Substitutions in a nanobody modeled against a Marivita HdeA/HdeB family protein

A lone tryptophan, set in a helix among small and aliphatic side chains, is the landmark of the surface considered here. It belongs to the target, an HdeA/HdeB family protein from Marivita, and the binder is a 124-residue nanobody (VHH). All structures are computed, so every effect on binding is a prediction rather than a measurement.

Target sequence: MIRTAFATCALVLSLASPTVAQNAAKEAECRKQGQIATNIMSERKSGSNARRAERRVIRSLPDDANNYEVAIPALVAWIYSLPEDQMTPEVSNALYQACLAQ

Starting nanobody: QVQLVESGGGLVQPGGSLRLSCAASGFTFNDYSMNWVRQPPGKGLEWVSGILSLFPLATYADSVEGRFTIIRDNDKKMVYLQMTSLKTEDTAVYYCAREPGGGPGTNIELLQVEGQGTQVTVSS

Residues are numbered sequentially along each chain, not by an antibody scheme. Each variant is made from the current lead and compared with it. The first lead is the starting nanobody, which cannot be placed reliably on the target.

The L52M/P56F form of the binder is predicted to grip the target more tightly. Both substitutions lie in CDR2, and a defined pose now emerges: binder Met52 rests against target Ala74, Leu75 and the landmark Trp78, while binder Phe56 meets the target's terminal Gln102. Flexible methionine may suit this nonpolar patch, and replacing proline may free the loop, but the two effects are not separated. This variant becomes the current lead.

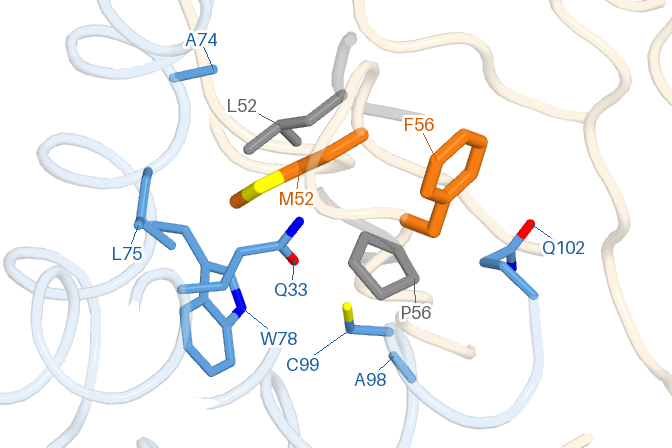
L52M and P56F are shown near target Ala74, Leu75, Trp78 and Gln102, with old side chains gray, new ones orange and target residues blue. The close-ups each come from a single predicted structure, whose polar contacts are dashed; the text goes by what most predictions agree on, which may be fewer bonds.

Here F55G/T59R/G101D is examined, and predicted binding is greatly diminished. In the lead, binder Phe55 of CDR2 nestles among target Gln33, Ile36, Tyr68, Ala71, Ile72, Leu75 and Leu95. Binder Thr59, just past that loop, lies against target Trp78, while Gly101 in CDR3 has no stable partner. The variant has no reliable pose. Emptying a largely hydrophobic pocket is a plausible cause, although the new charges may contribute.

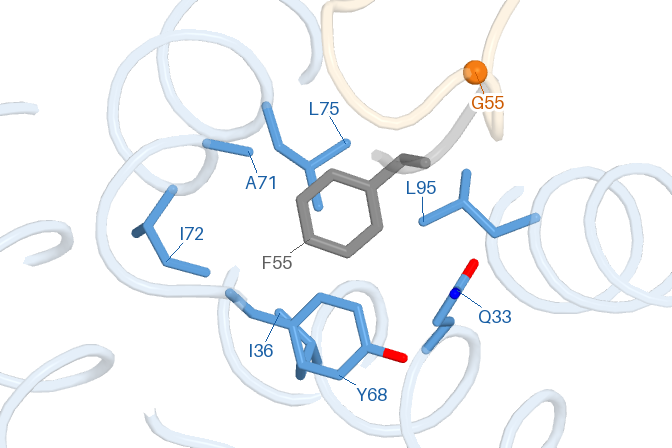
F55G is laid onto the earlier pose, among target residues including Ile36, Tyr68, Leu75 and Leu95.

If the binder takes on S33T/S53G/P100R, one substitution in each CDR, its modeled engagement with the target is enhanced. Binder Ser33 and Ser53 only graze target Ala74 and Ala71, respectively, and Pro100 makes no lasting contact. None of the replacements touches the target consistently, so the contacts do not explain the gain. All three are carried forward.

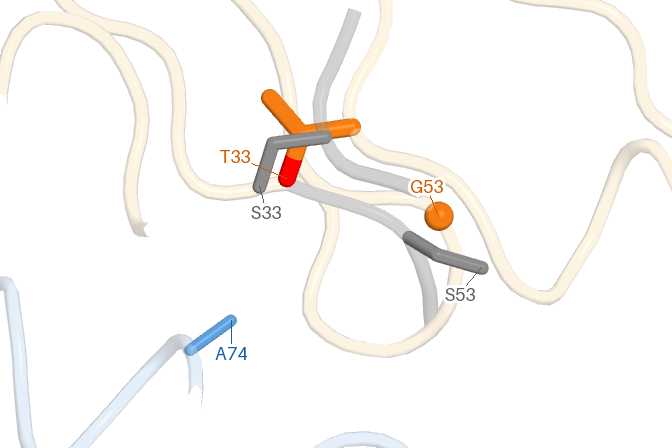
S33T and S53G are shown with target Ala74.

Should D31T/P104W/N107D be made, recognition of the target is expected to deteriorate. In CDR1, Thr31 settles against target Val70, which aspartate only brushes. In CDR3, Trp104 lies on target Trp78 and Ser81, where proline merely skims Trp78, and position 107 stays unengaged. However, binder Thr106 loses its contact with target Trp78. The setback cannot be assigned to any one substitution, and the lead stands.

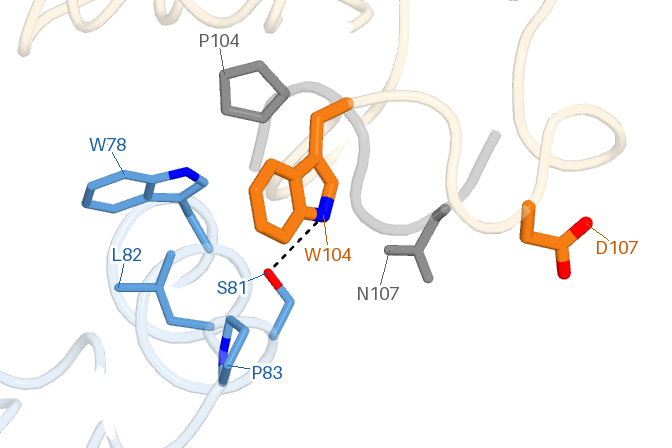
P104W and N107D are shown with target Trp78, Ser81, Leu82 and Pro83, the old binder laid onto the new pose.

The P104W/G105S/Q112D form, altered only in CDR3, is computed to hold the target more tightly. Binder Trp104 replaces proline's glancing touch with contact across target Ala74, Ala77, Trp78 and Ser81, probably because the small alanines leave room for a broad indole ring. Binder positions 105 and 112 have no steady partner before or after. Elsewhere, binder Asp31 gains contact with target Val70, and target Trp78 gains binder Met52 while losing Thr106. This is the new lead.

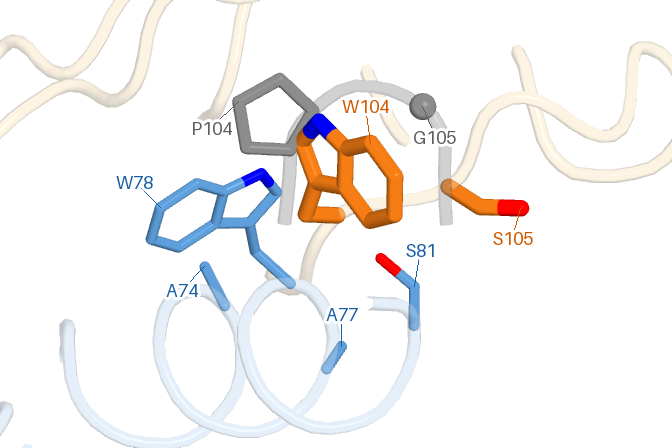
P104W and G105S are shown with target Ala74, Ala77, Trp78 and Ser81, the old binder laid onto the new pose.

Next L57E is examined, and it sharply diminishes predicted binding. Leu57 in CDR2 sits against target Trp78 and Leu95, and glutamate reaches the same residues. The likely cost is chemical: a carboxylate gives up water to lie between nonpolar side chains that offer nothing to balance its charge.

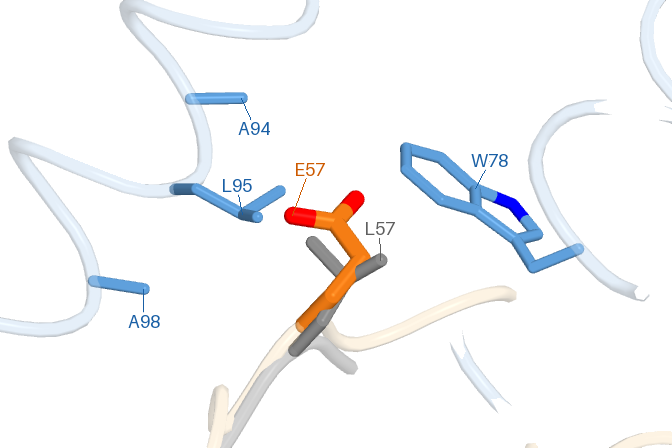
L57E is shown with target Trp78, Ala94, Leu95 and Ala98.

If the binder takes on F55Y, its engagement is predicted to be severely impaired. Binder Phe55 occupies the pocket of target Gln33, Ile36, Tyr68, Ala71, Leu75 and Leu95, whereas the tyrosine variant cannot be placed with confidence. Only a hydroxyl is added, which suggests that the pocket lacks either room or a hydrogen-bond partner for it.

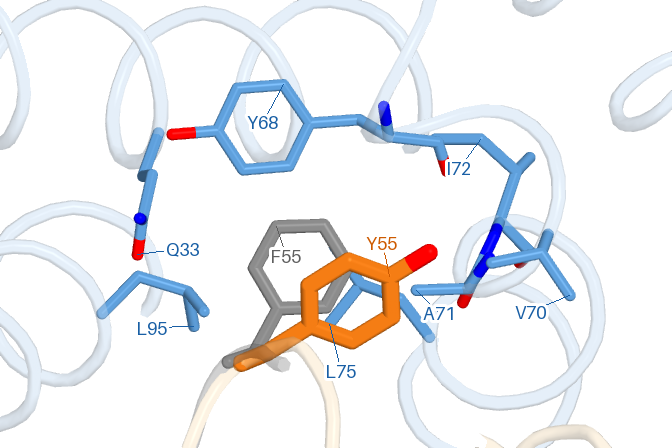
F55Y is laid onto the earlier pose, near target Gln33, Tyr68, Leu75 and Leu95.

Should F55V be made, modeled recognition deteriorates greatly. Binder Val55 still touches target Gln33 and Leu75 and adds a backbone hydrogen bond to Gln102, but no longer reaches Ile36, Tyr68, Ala71 or Leu95. Hydrophobicity alone appears insufficient when the side chain is too short to fill the pocket.

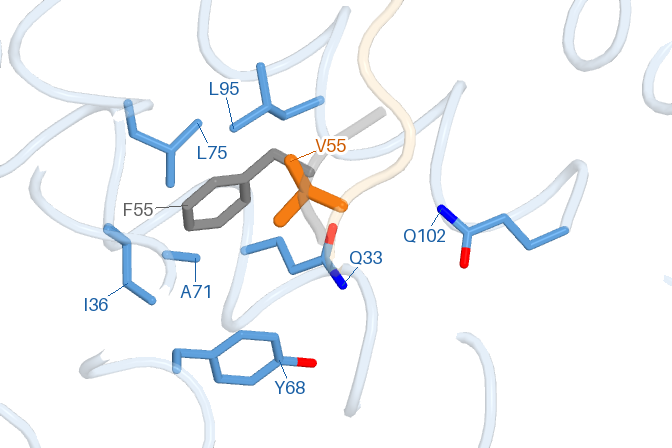
F55V is shown with target Gln33, Ile36, Tyr68, Leu75, Leu95 and Gln102.

The W104P form is predicted to grip the target far less tightly. Restoring proline removes this position's contacts with target Ala74, Ala77, Trp78 and Ser81, and binder Thr59 also comes away from Trp78. This reversion isolates the binder's tryptophan and indicates that the current lead depends heavily on it.

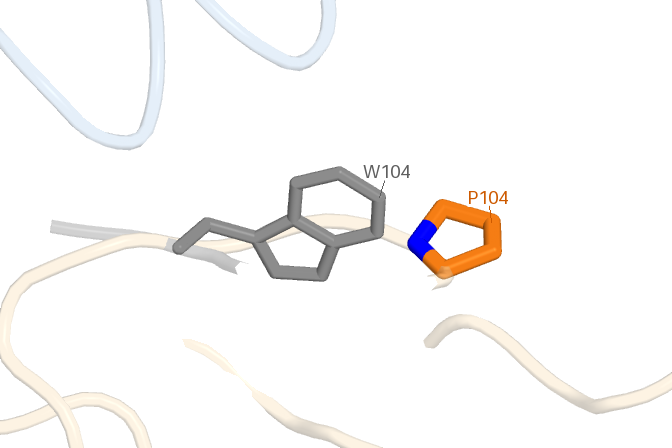
W104P is shown with the old binder laid onto the new pose and no target residue near enough to draw.

Here L54Y/F56Y/T59S is examined, and computed binding is much diminished. In CDR2, Tyr54 keeps leucine's contact with target Ala71 and adds Val70, while Tyr56 stays on target Gln102. Binder Ser59 hydrogen-bonds to target Trp78 in place of threonine's packing. Meanwhile binder Phe55 loses target Ile36, and binder Trp104 loses target Ser81, so the new contacts may come at the price of unseating these aromatics.

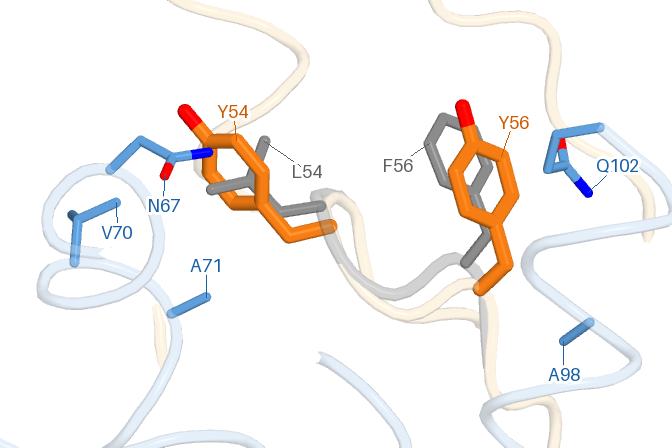
L54Y and F56Y are shown with target Asn67, Val70, Ala71, Ala98 and Gln102.

If the binder takes on D31T alone, its engagement is expected to be enhanced. Both side chains lie against target Val70, but threonine offers a methyl group and no charge, which plausibly suits a nonpolar neighbor. Binder Leu57 also gains contact with target Ala94. The substitution joins the lead, illustrating that a useful change can be hidden in an unfavorable combination such as D31T/P104W/N107D.

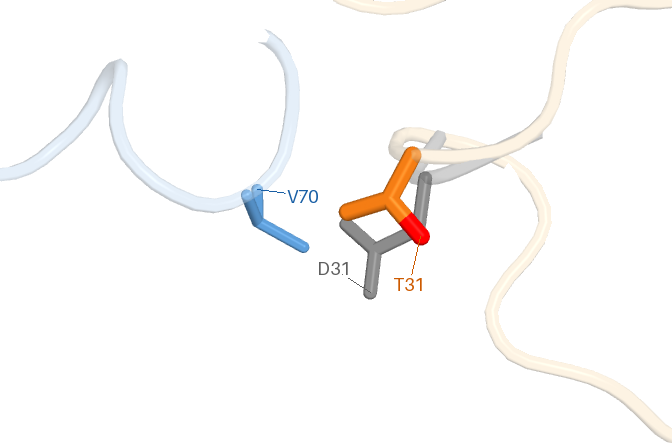
D31T is shown with target Val70.

Should M52Y/T59I/W104S be made, predicted recognition deteriorates steeply. In the lead, binder Met52, Thr59 and Trp104 all bear on target Trp78, and with all three replaced no dependable pose remains. Losing the indole probably matters, as with W104P, though crowding by tyrosine or isoleucine cannot be excluded.

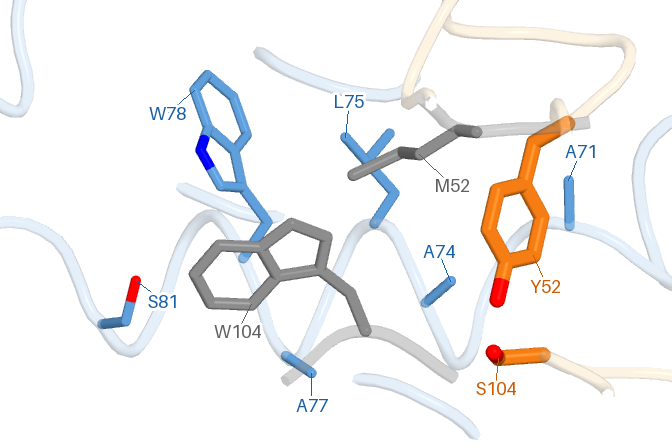
M52Y and W104S are shown with target Ala74, Leu75, Ala77, Trp78 and Ser81.

The T33S/M52L form, which restores two starting residues, is modeled as gripping the target much less tightly. Binder position 33 grazes target Ala74 either way. Binder Leu52 keeps target Ala74 and Leu75 but misses Trp78, suggesting that methionine's longer reach matters, although it is not tested alone. Binder Thr59 also trades its packing against target Trp78 for a hydrogen bond, and binder Trp104 loses target Ser81.

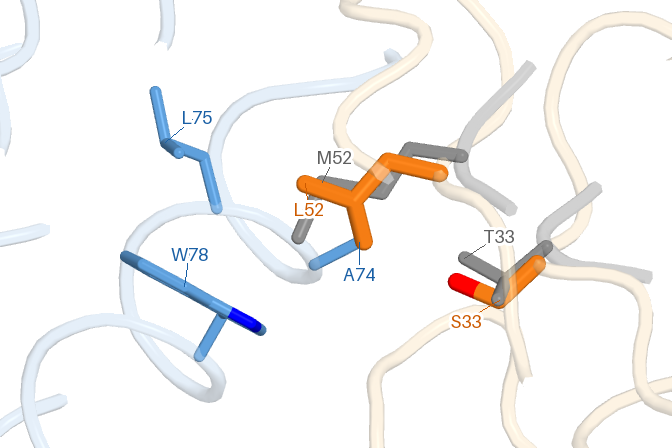
M52L and T33S are shown with target Ala74, Leu75 and Trp78.

When T31S/F56H/W104P is examined, predicted binding is greatly diminished. Binder Ser31, lacking threonine's methyl, only brushes target Val70, and binder Pro104 retains just target Trp78 from the tryptophan's footprint. Binder His56 stays on target Gln102 and adds a hydrogen bond, while binder Leu57 loses target Ala94. The polar gain apparently cannot offset the lost nonpolar contact.

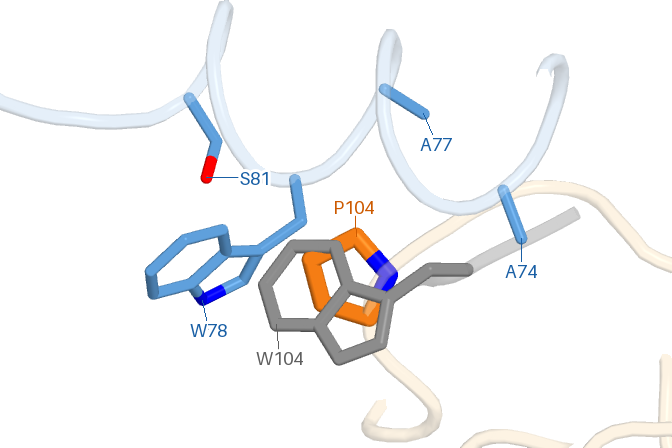
W104P is shown with target Ala74, Ala77, Trp78 and Ser81.

If the binder takes on W104N, its computed engagement is badly impaired. Asparagine makes no lasting contact where tryptophan covers target Ala74, Ala77, Trp78 and Ser81, and binder Leu57 slips off target Ala94. Since this small polar residue also fares poorly, the cost of W104P probably reflects the missing ring more than proline's rigidity.

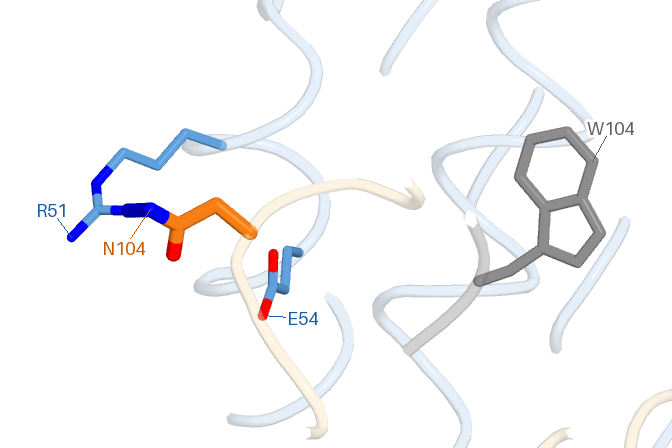
W104N is shown with target Arg51 and Glu54, the old binder laid onto the new pose.

Should F56Y/W104L be made, recognition is expected to deteriorate markedly. Binder Tyr56 remains on target Gln102, but binder Leu104 only skims target Ala74 and Trp78 and misses Ala77 and Ser81. Binder Leu54 gains a backbone hydrogen bond to target Gln33, and binder Leu57 loses target Ala94. Leucine seems a poor substitute for a flat ring, though the tyrosine may share responsibility.

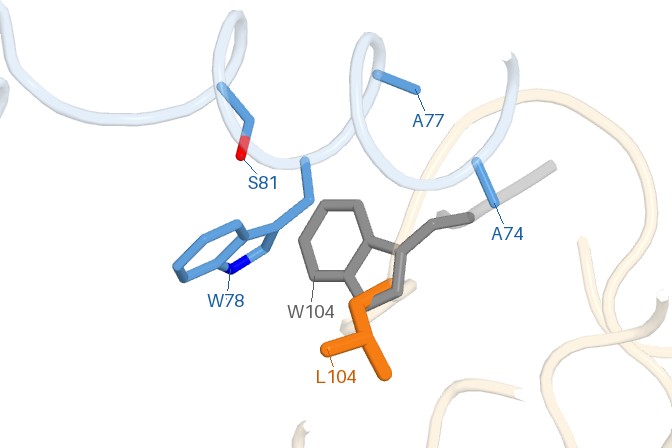
W104L is shown with target Ala74, Ala77, Trp78 and Ser81.

The F56N form is predicted to hold the target far less tightly. Asparagine still lies against target Gln102, while binder Thr31 loses target Val70. The local contacts explain little of so large an effect, but the phenyl ring may provide broader cover or help to shape CDR2.

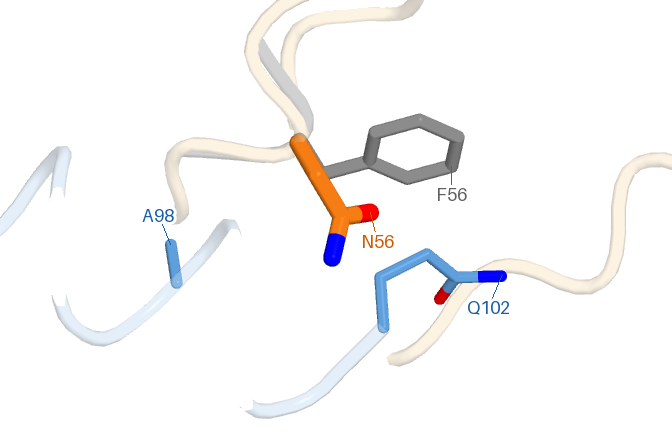
F56N is shown with target Ala98 and Gln102.

Here F55R is examined, and modeled binding is severely diminished. With binder Phe55 gone from its seat among target Gln33, Ile36, Tyr68, Ala71, Leu75 and Leu95, no trustworthy pose is found. Arginine is large, but its charge and shape presumably conflict with this mostly nonpolar pocket.

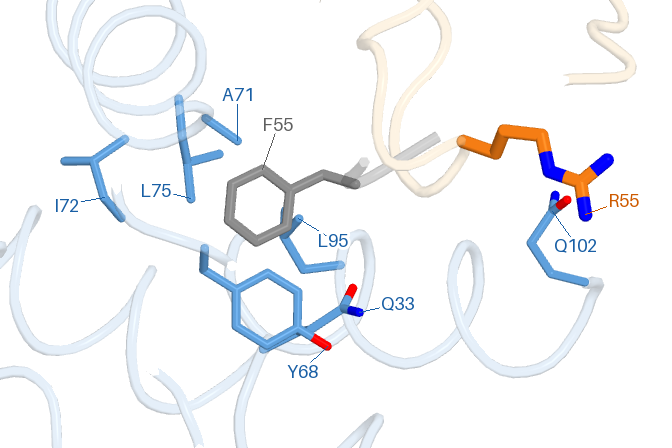
F55R is laid onto the earlier pose, near target Gln33, Tyr68, Leu75 and Leu95.

If the binder takes on F56Y/T106R/N107D, its engagement is predicted to be strongly impaired. Binder position 56 keeps target Gln102, positions 106 and 107 of CDR3 remain without steady partners, and binder Leu57 loses target Ala94. These small changes do not account for the drop. Every variant containing F56Y fares poorly, but none isolates it.

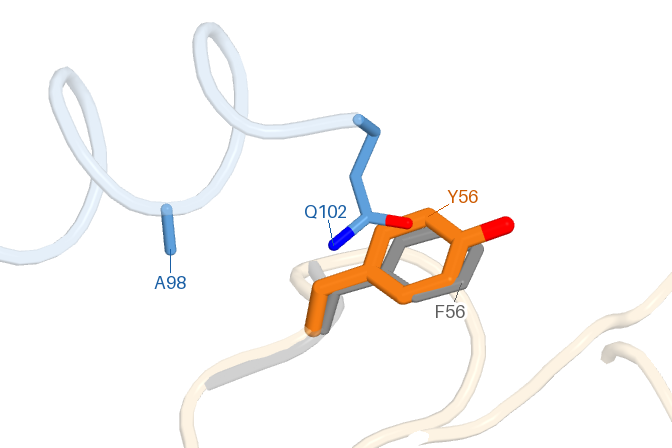
F56Y is shown with target Ala98 and Gln102.

The best design overall is the lead established by D31T, which carries D31T/S33T/L52M/S53G/P56F/P100R/P104W/G105S/Q112D. Its predicted binding is far better than that of the starting nanobody, and its interface is modeled with confidence.

Final nanobody: QVQLVESGGGLVQPGGSLRLSCAASGFTFNTYTMNWVRQPPGKGLEWVSGIMGLFFLATYADSVEGRFTIIRDNDKKMVYLQMTSLKTEDTAVYYCARERGGGWSTNIELLDVEGQGTQVTVSS

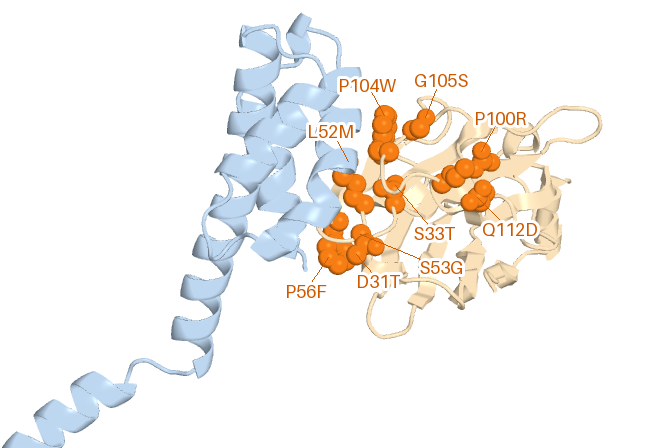
The final complex is shown with the target pale blue, the binder pale orange and side chains that differ from the start as orange spheres.

The predictions favor a largely nonpolar interface with two aromatic anchors. Binder Phe55 fills the pocket of target Gln33, Ile36, Tyr68, Ala71, Leu75 and Leu95, and binder Trp104 covers target Ala74, Ala77, Trp78 and Ser81. Target Trp78 is further enclosed by the binder's flexible Met52, aliphatic Leu57 and methyl-bearing Thr59, although the preferences at 52 and 59 rest on combined substitutions. At the edges, the favored binder places uncharged Thr31 on target Val70, Leu54 on target Ala71 and the ring of Phe56 on target Gln102.

The predictions disfavor a smaller, hydroxylated or charged residue at binder position 55, a smaller residue at 104, a carboxylate at 57 or 31, and a small polar residue at 56. No variant that adds a hydrogen bond to the target improves on its lead, so in these models the priority is close, well-fitted nonpolar contact.